The target is 16S rRNA (guanine(966)-N(2))-methyltransferase RsmD from Eubacteriales.

Target sequence: MRIIAGCWKGRNLVSLKGSSTRPTYDRIKEAMFNILQGYIPDSLVLDLFAGTGNLGLEALSRGCKKVVFVEKNPRAVRVLNKNRSNLGCLNQSHVICDDVFRVIRYLSGKERFDLIFADPPYDKGLEILVLNAIAENDILQPQGIIVLEHSSKVDQPDEVENIKKIQTRKYGSTSISFFRKSRSDDNI

Starting minibinder sequence: PLMSIIFINKKGEAFYFSVDEEGKPSLEKIDSDEEVPILIYNDNATEEQVDEDIEAFEKYKKEVE

Predicted starting complex, target first:
């Protein structure tokens, strides 16, 4: 995988052993960030299920202020830290090696984010649980965006608590859904 | 450090786990990420050293749950 745009454009990211390059995913990432482009500069970013940092590092390259990476697998964290070191962004990011839900509860009352990326493993029903956890712990800024990657075979709800789906983009078997806070909780 | 990891226990307390150049693991409770040392990533670690570091991490994390 590689950085598509920004100050690290064209830089290659180290992947986990046995990972393959996905040229189709580069196009999905480019399209995703084209939709987000006005939201990236100076933003606070949370990268849930971060892996080796593909999305959060792209956001840093494009001018976000800070990324918090969450990755449960310590082997993936080691590779993510190598990527952070190679790009020189150790002081613009940190990594929490833990379960996403535990980290979201930890962040409650401590920080709100302008952008939250979530790429949960498919077929475990985690998508709705992540949206609920974000809403319940109030970690999304009032004008913040959640970017959820999911299987095109599984539609996401139009609303979870005070978070509404604003659009979905389909890229073959992969879909990207965008969510924002509802304008007012008194809508209920 | 060969490995440097922040994690959260079940009580919501944050910890910094690291392994030094000699392979000695350590654990420190932290109040903020500002107290975490700058990472020094070791590219020369073998898969066996990485496995040992991960086993130590999982052991220490379990002990402070």
């Amino acid at each position: 995988m590689r950085i598509i745009a920004g100050c690290w454009k064209g830089r290659n990211l180290v992947s986990l052993k046995g990972s393959s390059t996905r040229p189709t995913y580069d196009r999905i990432k480019e399209a995703m960030f084209n939709i987000l482009q006005g939201y990236i500069p100076d933003s606070l970013v949370l990268d849930l299920f971060a892996g080796t940092g593909n999305l959060g590092l792209e956001a840093l390259s494009r001018g976000c202020k800070k990324v918090v990476f969450v990755e449960k697998n310590p082997r993936a964290v080691r590779v993510l830290n190598k990527n952070r070191s190679n790009l020189g962004c150790l002081n613009q990011s940190h990594v929490i090696c833990d379960d996403v839900f535990r980290v979201i509860r930890y962040l409650s009352g401590k920080e709100r984010f302008d952008l939250i990326f979530a790429d949960p493993p498919y077929d475990k029903g985690l998508e709705i649980l992540v949206l609920n956890a974000i809403a319940e712990n109030d970690i999304l800024q009032p004008q913040g965006i959640i970017v959820l990657e999911h299987s095109s075979k599984v539609d996401q709800p139009d609303e979870v608590e005070n978070i509404k789906k604003i659009q979905t983009r389909k890229y073959g078997s992969t879909s990207i859904s965008f969510f924002r806070k509802s304008r007012s909780d008194d809508n209920i | 450090p060969l490995m440097s990891i922040i994690f959260i226990n079940k009580k919501g307390e944050a910890f910094y786990f690291s392994v030094d150049e000699e392979g000695k693991p350590s654990l420190e409770k932290i109040d903020s990420d500002e107290e975490v040392p700058i990472l020094i990533y070791n590219d020369n670690a073998t898969e066996e050293q990485v496995d040992e570091d991960i086993e130590a991490f999982e052991k220490y994390k379990k002990e402070v749950e």

All structures and binding outcomes described here are computational predictions, and none comes from an assay.

Trial 1, Phe7Ile+Ile8Arg+Glu65Asp, is far inferior by the score to the starting design, which remains the template for further substitutions. In the template, binder Ile8 rests against target Ile96, Arg102 and Tyr106, with backbone hydrogen bonds to Asp98 and Arg102. Binder Phe7 only grazes the target, and Glu65 forms a salt bridge with target Arg102. The variant cannot be placed reliably. An arginine on a partly nonpolar patch beside target Arg102 is a plausible cause, although the substitutions are not tested separately.

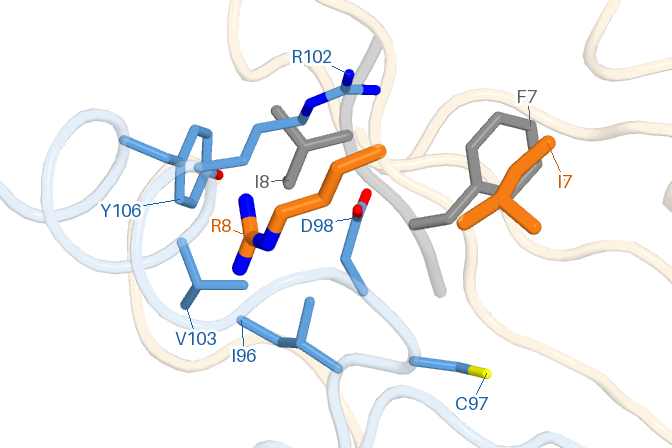
Ile8Arg and Phe7Ile are overlaid on the template's pose near target Ile96, Arg102 and Tyr106, with old side chains gray, new ones orange and target residues blue. Each close-up shows one of several predicted models, with close polar atoms joined by dashes; a bond that most other predictions lack is treated as absent in the text.

Trial 2, Asp33Leu, is far superior by the score and becomes the template. Asp33, in a binder loop, pairs with target Lys66 and lies against His94. Leucine instead covers target Val68, His94 and Ile96 and makes a backbone hydrogen bond to His94. Binder Glu34 takes over the salt bridge to Lys66 and also hydrogen-bonds to His94. The likely benefit is that nonpolar surface is buried while the lysine keeps a partner.

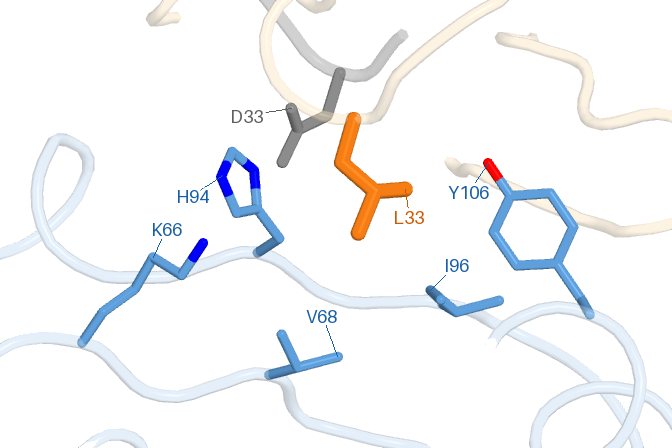
Asp33Leu is shown with target Lys66, Val68, His94 and Ile96.

In trial 3, Tyr41Phe+Ala45Glu+Ile54Pro proves far inferior and is dropped. Among the template's loop residues, Tyr41 leans on target Arg78 and Asn81, while Ala45 hardly reaches Arg78. Ile54, in the binder's helix, meets target Pro74 and Arg75. No dependable pose emerges for the variant. Proline lacks the amide hydrogen that a helix needs and may distort this segment, but its share of the loss is uncertain.

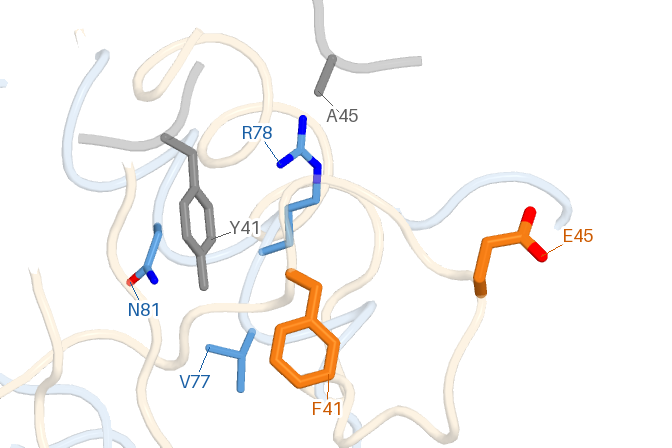
Tyr41Phe and Ala45Glu are overlaid on the template's pose beside target Val77, Arg78 and Asn81.

Trial 4, Phe7Asn+Ala14Trp+Phe57Leu, is also far inferior by the score. In the template, Ala14 on the second strand sits against target Tyr106, helical Phe57 covers target Pro74 and Cys97, and Phe7 makes only glancing contact. The variant's placement is too uncertain to assign contacts. Tryptophan may crowd Tyr106, and replacing both phenylalanines may loosen the binder's fold or its fit to the target.

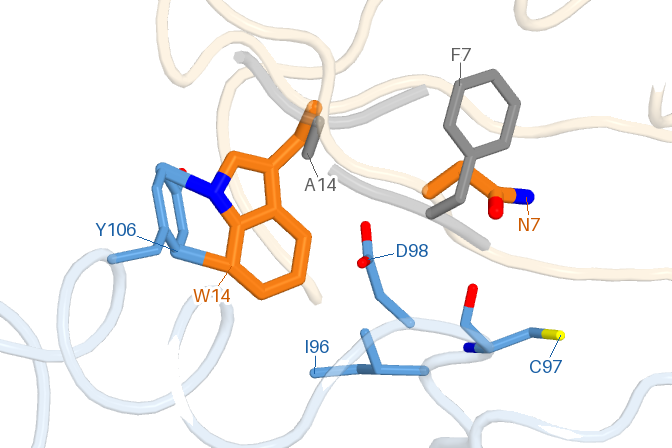
Ala14Trp and Phe7Asn appear with target Ile96, Cys97, Asp98 and Tyr106.

Ile5Ala, in trial 5, is superior by the score and is carried forward. Ile5, on the binder's first strand, presses on target Cys97, whereas alanine just brushes Val77, Val95 and Cys97. Elsewhere, binder Asp43 gains contact with target Lys82, and binder Lys61 no longer lies near the like charge of target Arg102. The smaller side chain may let the whole binder settle more comfortably, outweighing the local loss of packing.

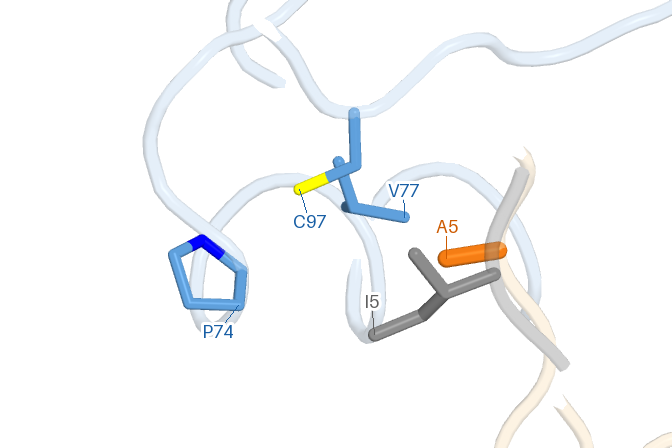
Ile5Ala is shown among target Pro74, Val77 and Cys97.

Trial 6, Ile8Val+Ile40Pro+Ala45Val, is superior, and all three substitutions enter the template. Binder Val8 gives up target Ile96 but keeps the packing against Arg102 and Tyr106 and the backbone hydrogen bonds. In the binder's loop, Ile40 skims target Ser85 and Pro40 has no lasting contact, while Val45 stays as marginal to target Arg78 as alanine. These contacts do not explain the gain. Proline may stiffen the loop, but no substitution can be credited alone.

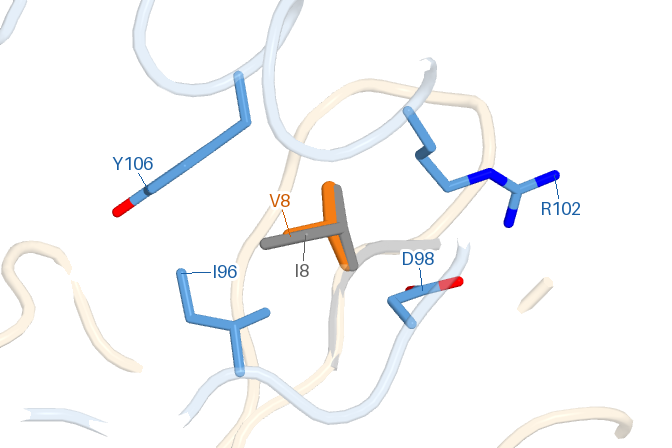
Ile8Val appears beside target Ile96, Asp98, Arg102 and Tyr106.

In trial 7, Glu34Trp is inferior by the score and is not kept. The binder's loop glutamate forms a salt bridge with target Lys66. Tryptophan instead spreads over target Lys66, Val68 and His94 and hydrogen-bonds to Glu111. Binder Leu33 trades target His94 for Tyr106, binder Val36 reaches His94, and binder Ile6 adds a backbone hydrogen bond with target Val95. The new contacts apparently fail to repay the lost charge pair and the rearrangement of Leu33.

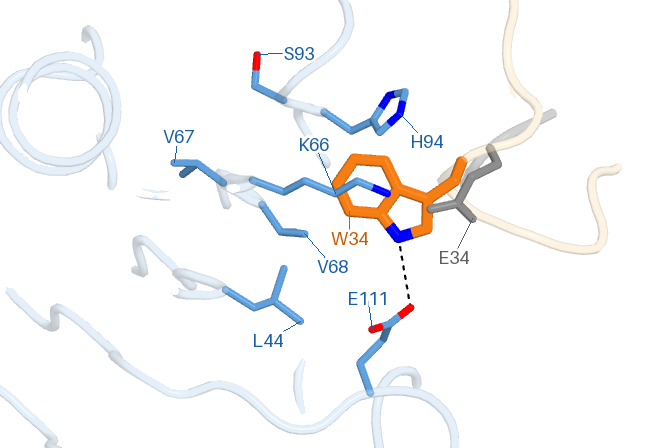
Glu34Trp is shown with target Lys66, Val68, His94 and Glu111.

Trial 8, Asn9Leu, is likewise inferior to the template. Either residue at this first-strand position only grazes target Arg102, and neighboring binder Val8 actually gains packing against target Asp98 and Val103. The contacts leave the loss unexplained, though asparagine may suit the binder's local structure better.

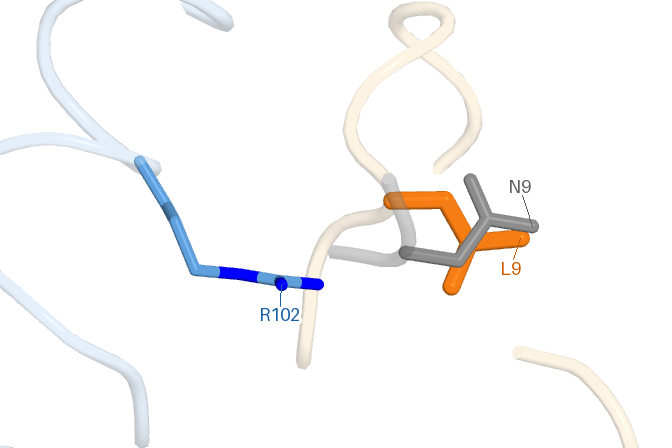
Asn9Leu appears next to target Arg102.

Trial 9, Val8Ile+Tyr41Phe+Asp43Leu, is about level by the score, so the template stands. Binder Ile8 regains target Ile96. Phe41 keeps target Asn81 and exchanges Ser85 for Leu90, while Leu43 still lies against target Lys82 but loses the salt bridge. These effects may be small or may cancel. The tolerance of Tyr41Phe here suggests that it is not the sole cause of the loss in trial 3.

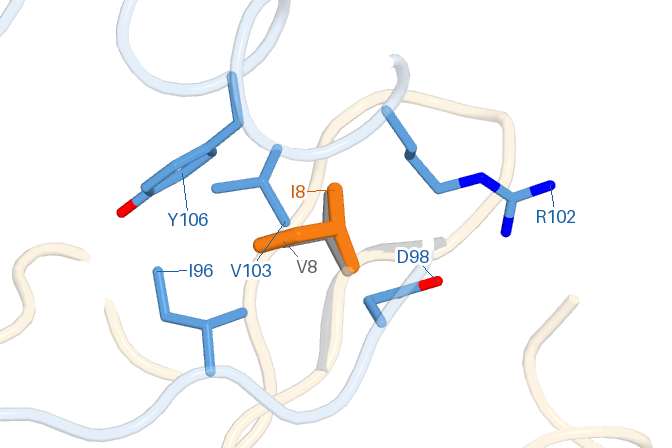
Val8Ile is shown with target Ile96, Arg102 and Tyr106.

Asp43Gly, in trial 10, is comparable to the template and is not adopted. The binder's loop aspartate both touches target Lys82 and pairs with its charge, whereas glycine scarcely reaches Arg78 or Lys82. This salt bridge seems to contribute little, perhaps because water serves both charges nearly as well.

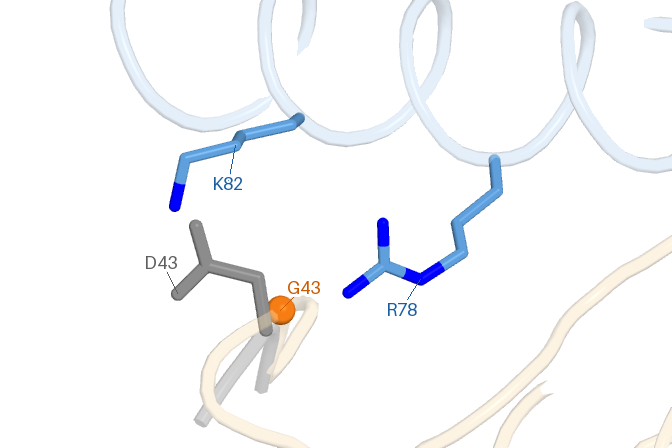
Asp43Gly appears beside target Arg78 and Lys82.

In trial 11, Val50Leu leaves the score essentially unchanged. Val50, in the binder's helix, rests on target Arg78. Leucine extends to Arg75 as well, and binder Val45 closes on Arg78. Extra contact with these flexible arginines appears to add little to predicted binding, and the template keeps valine.

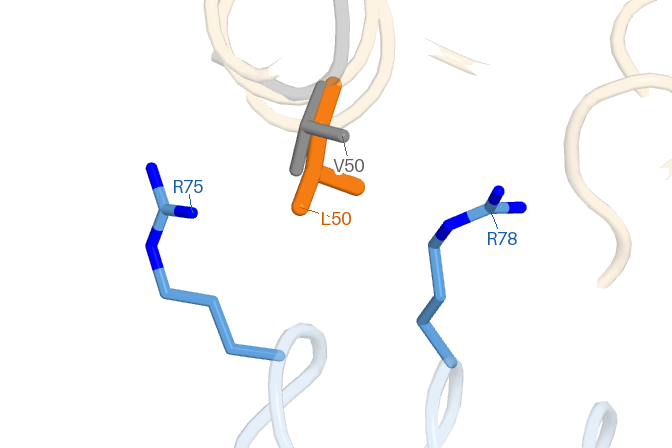
Val50Leu is shown with target Arg75 and Arg78.

Trial 12, Ile38Tyr, is neither superior nor inferior to any clear degree. Ile38, in a binder loop, lies against target Leu90 and Asn91, and tyrosine keeps both while reaching His94. The site seems to have room for a ring without rewarding it.

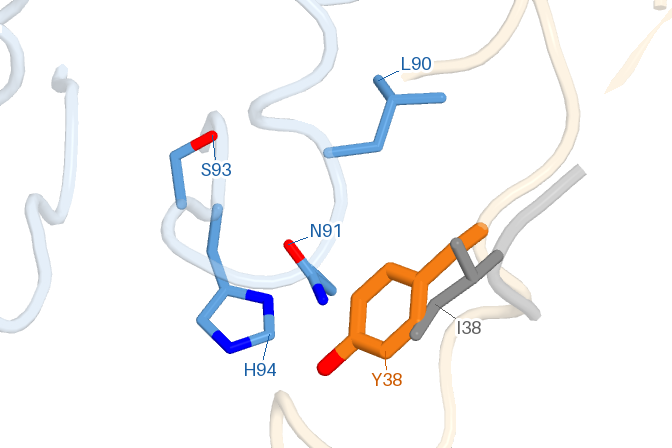
Ile38Tyr appears with target Leu90, Asn91 and His94.

Ile38Leu, in trial 13, is also on a par with the template, which retains isoleucine. Binder Leu38 meets the same target residues, Leu90 and Asn91. Together with the tyrosine result, this suggests that the exact shape of the side chain matters little here.

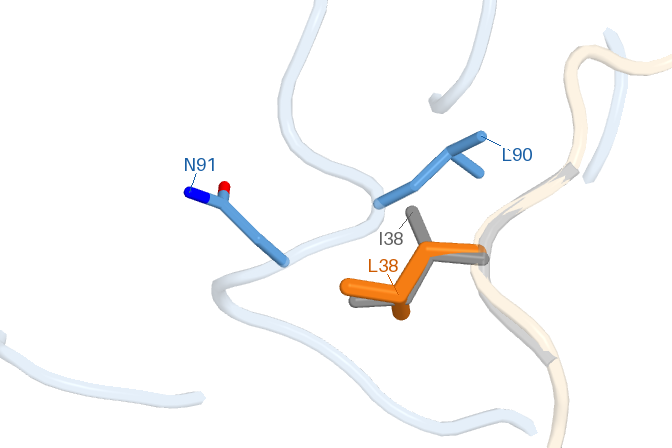
Ile38Leu is shown beside target Leu90 and Asn91.

Trial 14, Ile38Val+Tyr41Asn+Val45Arg, is roughly equal by the score and is not carried forward. Binder Val38 still covers target Leu90 and Asn91. Asn41 stays against target Ser85 and replaces tyrosine's packing against target Asn81 with a hydrogen bond to that residue's backbone. Arg45 makes a backbone hydrogen bond to target Arg78, which also gains packing and a salt bridge from binder Asp43. Binder Phe57, however, loses target Pro74. The polar gains may simply offset the lost packing.

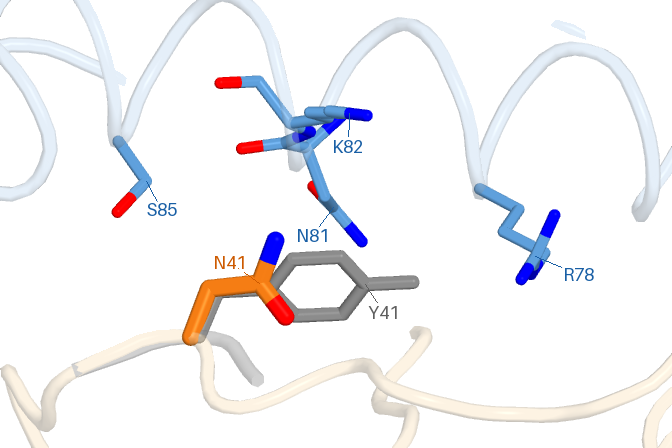
Tyr41Asn appears among target Arg78, Asn81, Lys82 and Ser85.

In trial 15, Leu33Phe+Asp51Asn+Ile54Val about matches the template by the score and does not replace it. Binder Phe33 keeps target His94 and Ile96 and reaches Tyr106 and Leu107, but loses Val68 and the backbone hydrogen bond to His94. In the binder's helix, Asn51 holds target Arg75 by a hydrogen bond in place of a salt bridge, and Val54 retains only target Pro74. Binder Ile6 adds a backbone hydrogen bond with target Val95. Gains and losses may balance, so no single substitution is shown to be neutral.

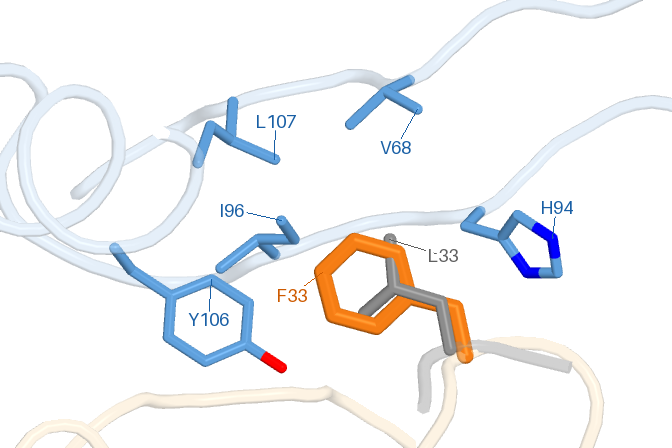
Leu33Phe is shown with target Val68, His94, Ile96, Tyr106 and Leu107.

The best design overall is the template from trial 6, which carries Ile5Ala+Ile8Val+Asp33Leu+Ile40Pro+Ala45Val. It is far superior to the start by the score, and its interface is predicted with confidence.

Final sequence: PLMSAIFVNKKGEAFYFSVDEEGKPSLEKIDSLEEVPILPYNDNVTEEQVDEDIEAFEKYKKEVE

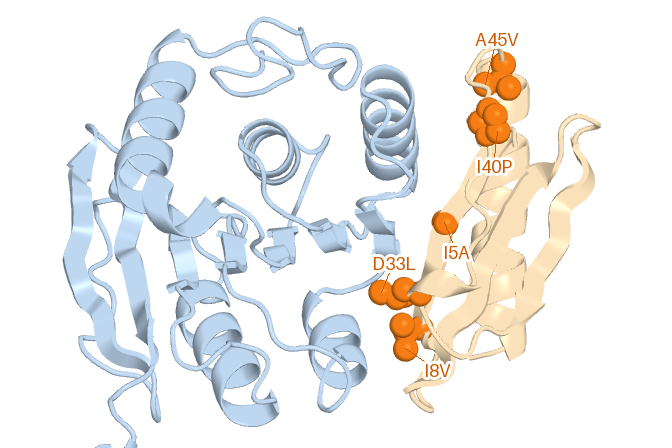
The whole final complex is shown with the target pale blue, the binder pale orange and the side chains that differ from the start as orange spheres.

The predictions favor a binder whose first strand pairs with the target, with Ile6 hydrogen-bonded backbone to backbone with target Cys97. Along that strand they prefer alanine to isoleucine at position 5, accept valine or isoleucine at 8 against target Arg102 and Tyr106, and prefer asparagine to leucine at 9. The clearest preference is for a nonpolar residue, leucine, at binder position 33 over target Val68, His94 and Ile96, with glutamate at 34 to pair with target Lys66.

The binder's helix completes the modelled interface, although most of its residues are not tested singly. Ile54 and Phe57 cover target Pro74, Glu47 and Asp51 pair with target Arg75, and Lys61 and Glu65 pair with target Asp98 and Arg102, respectively. Binder positions 38, 43 and 50 tolerate the alternatives tried, and position 41 can vary in some combinations.

The predictions disfavor aspartate at binder position 33 and tryptophan at 34. Arginine at 8, tryptophan at 14, proline at 54 and replacement of Phe7 are also suspect, though only on the evidence of combined substitutions. Against this target, added contact alone is a poor guide to stronger predicted binding.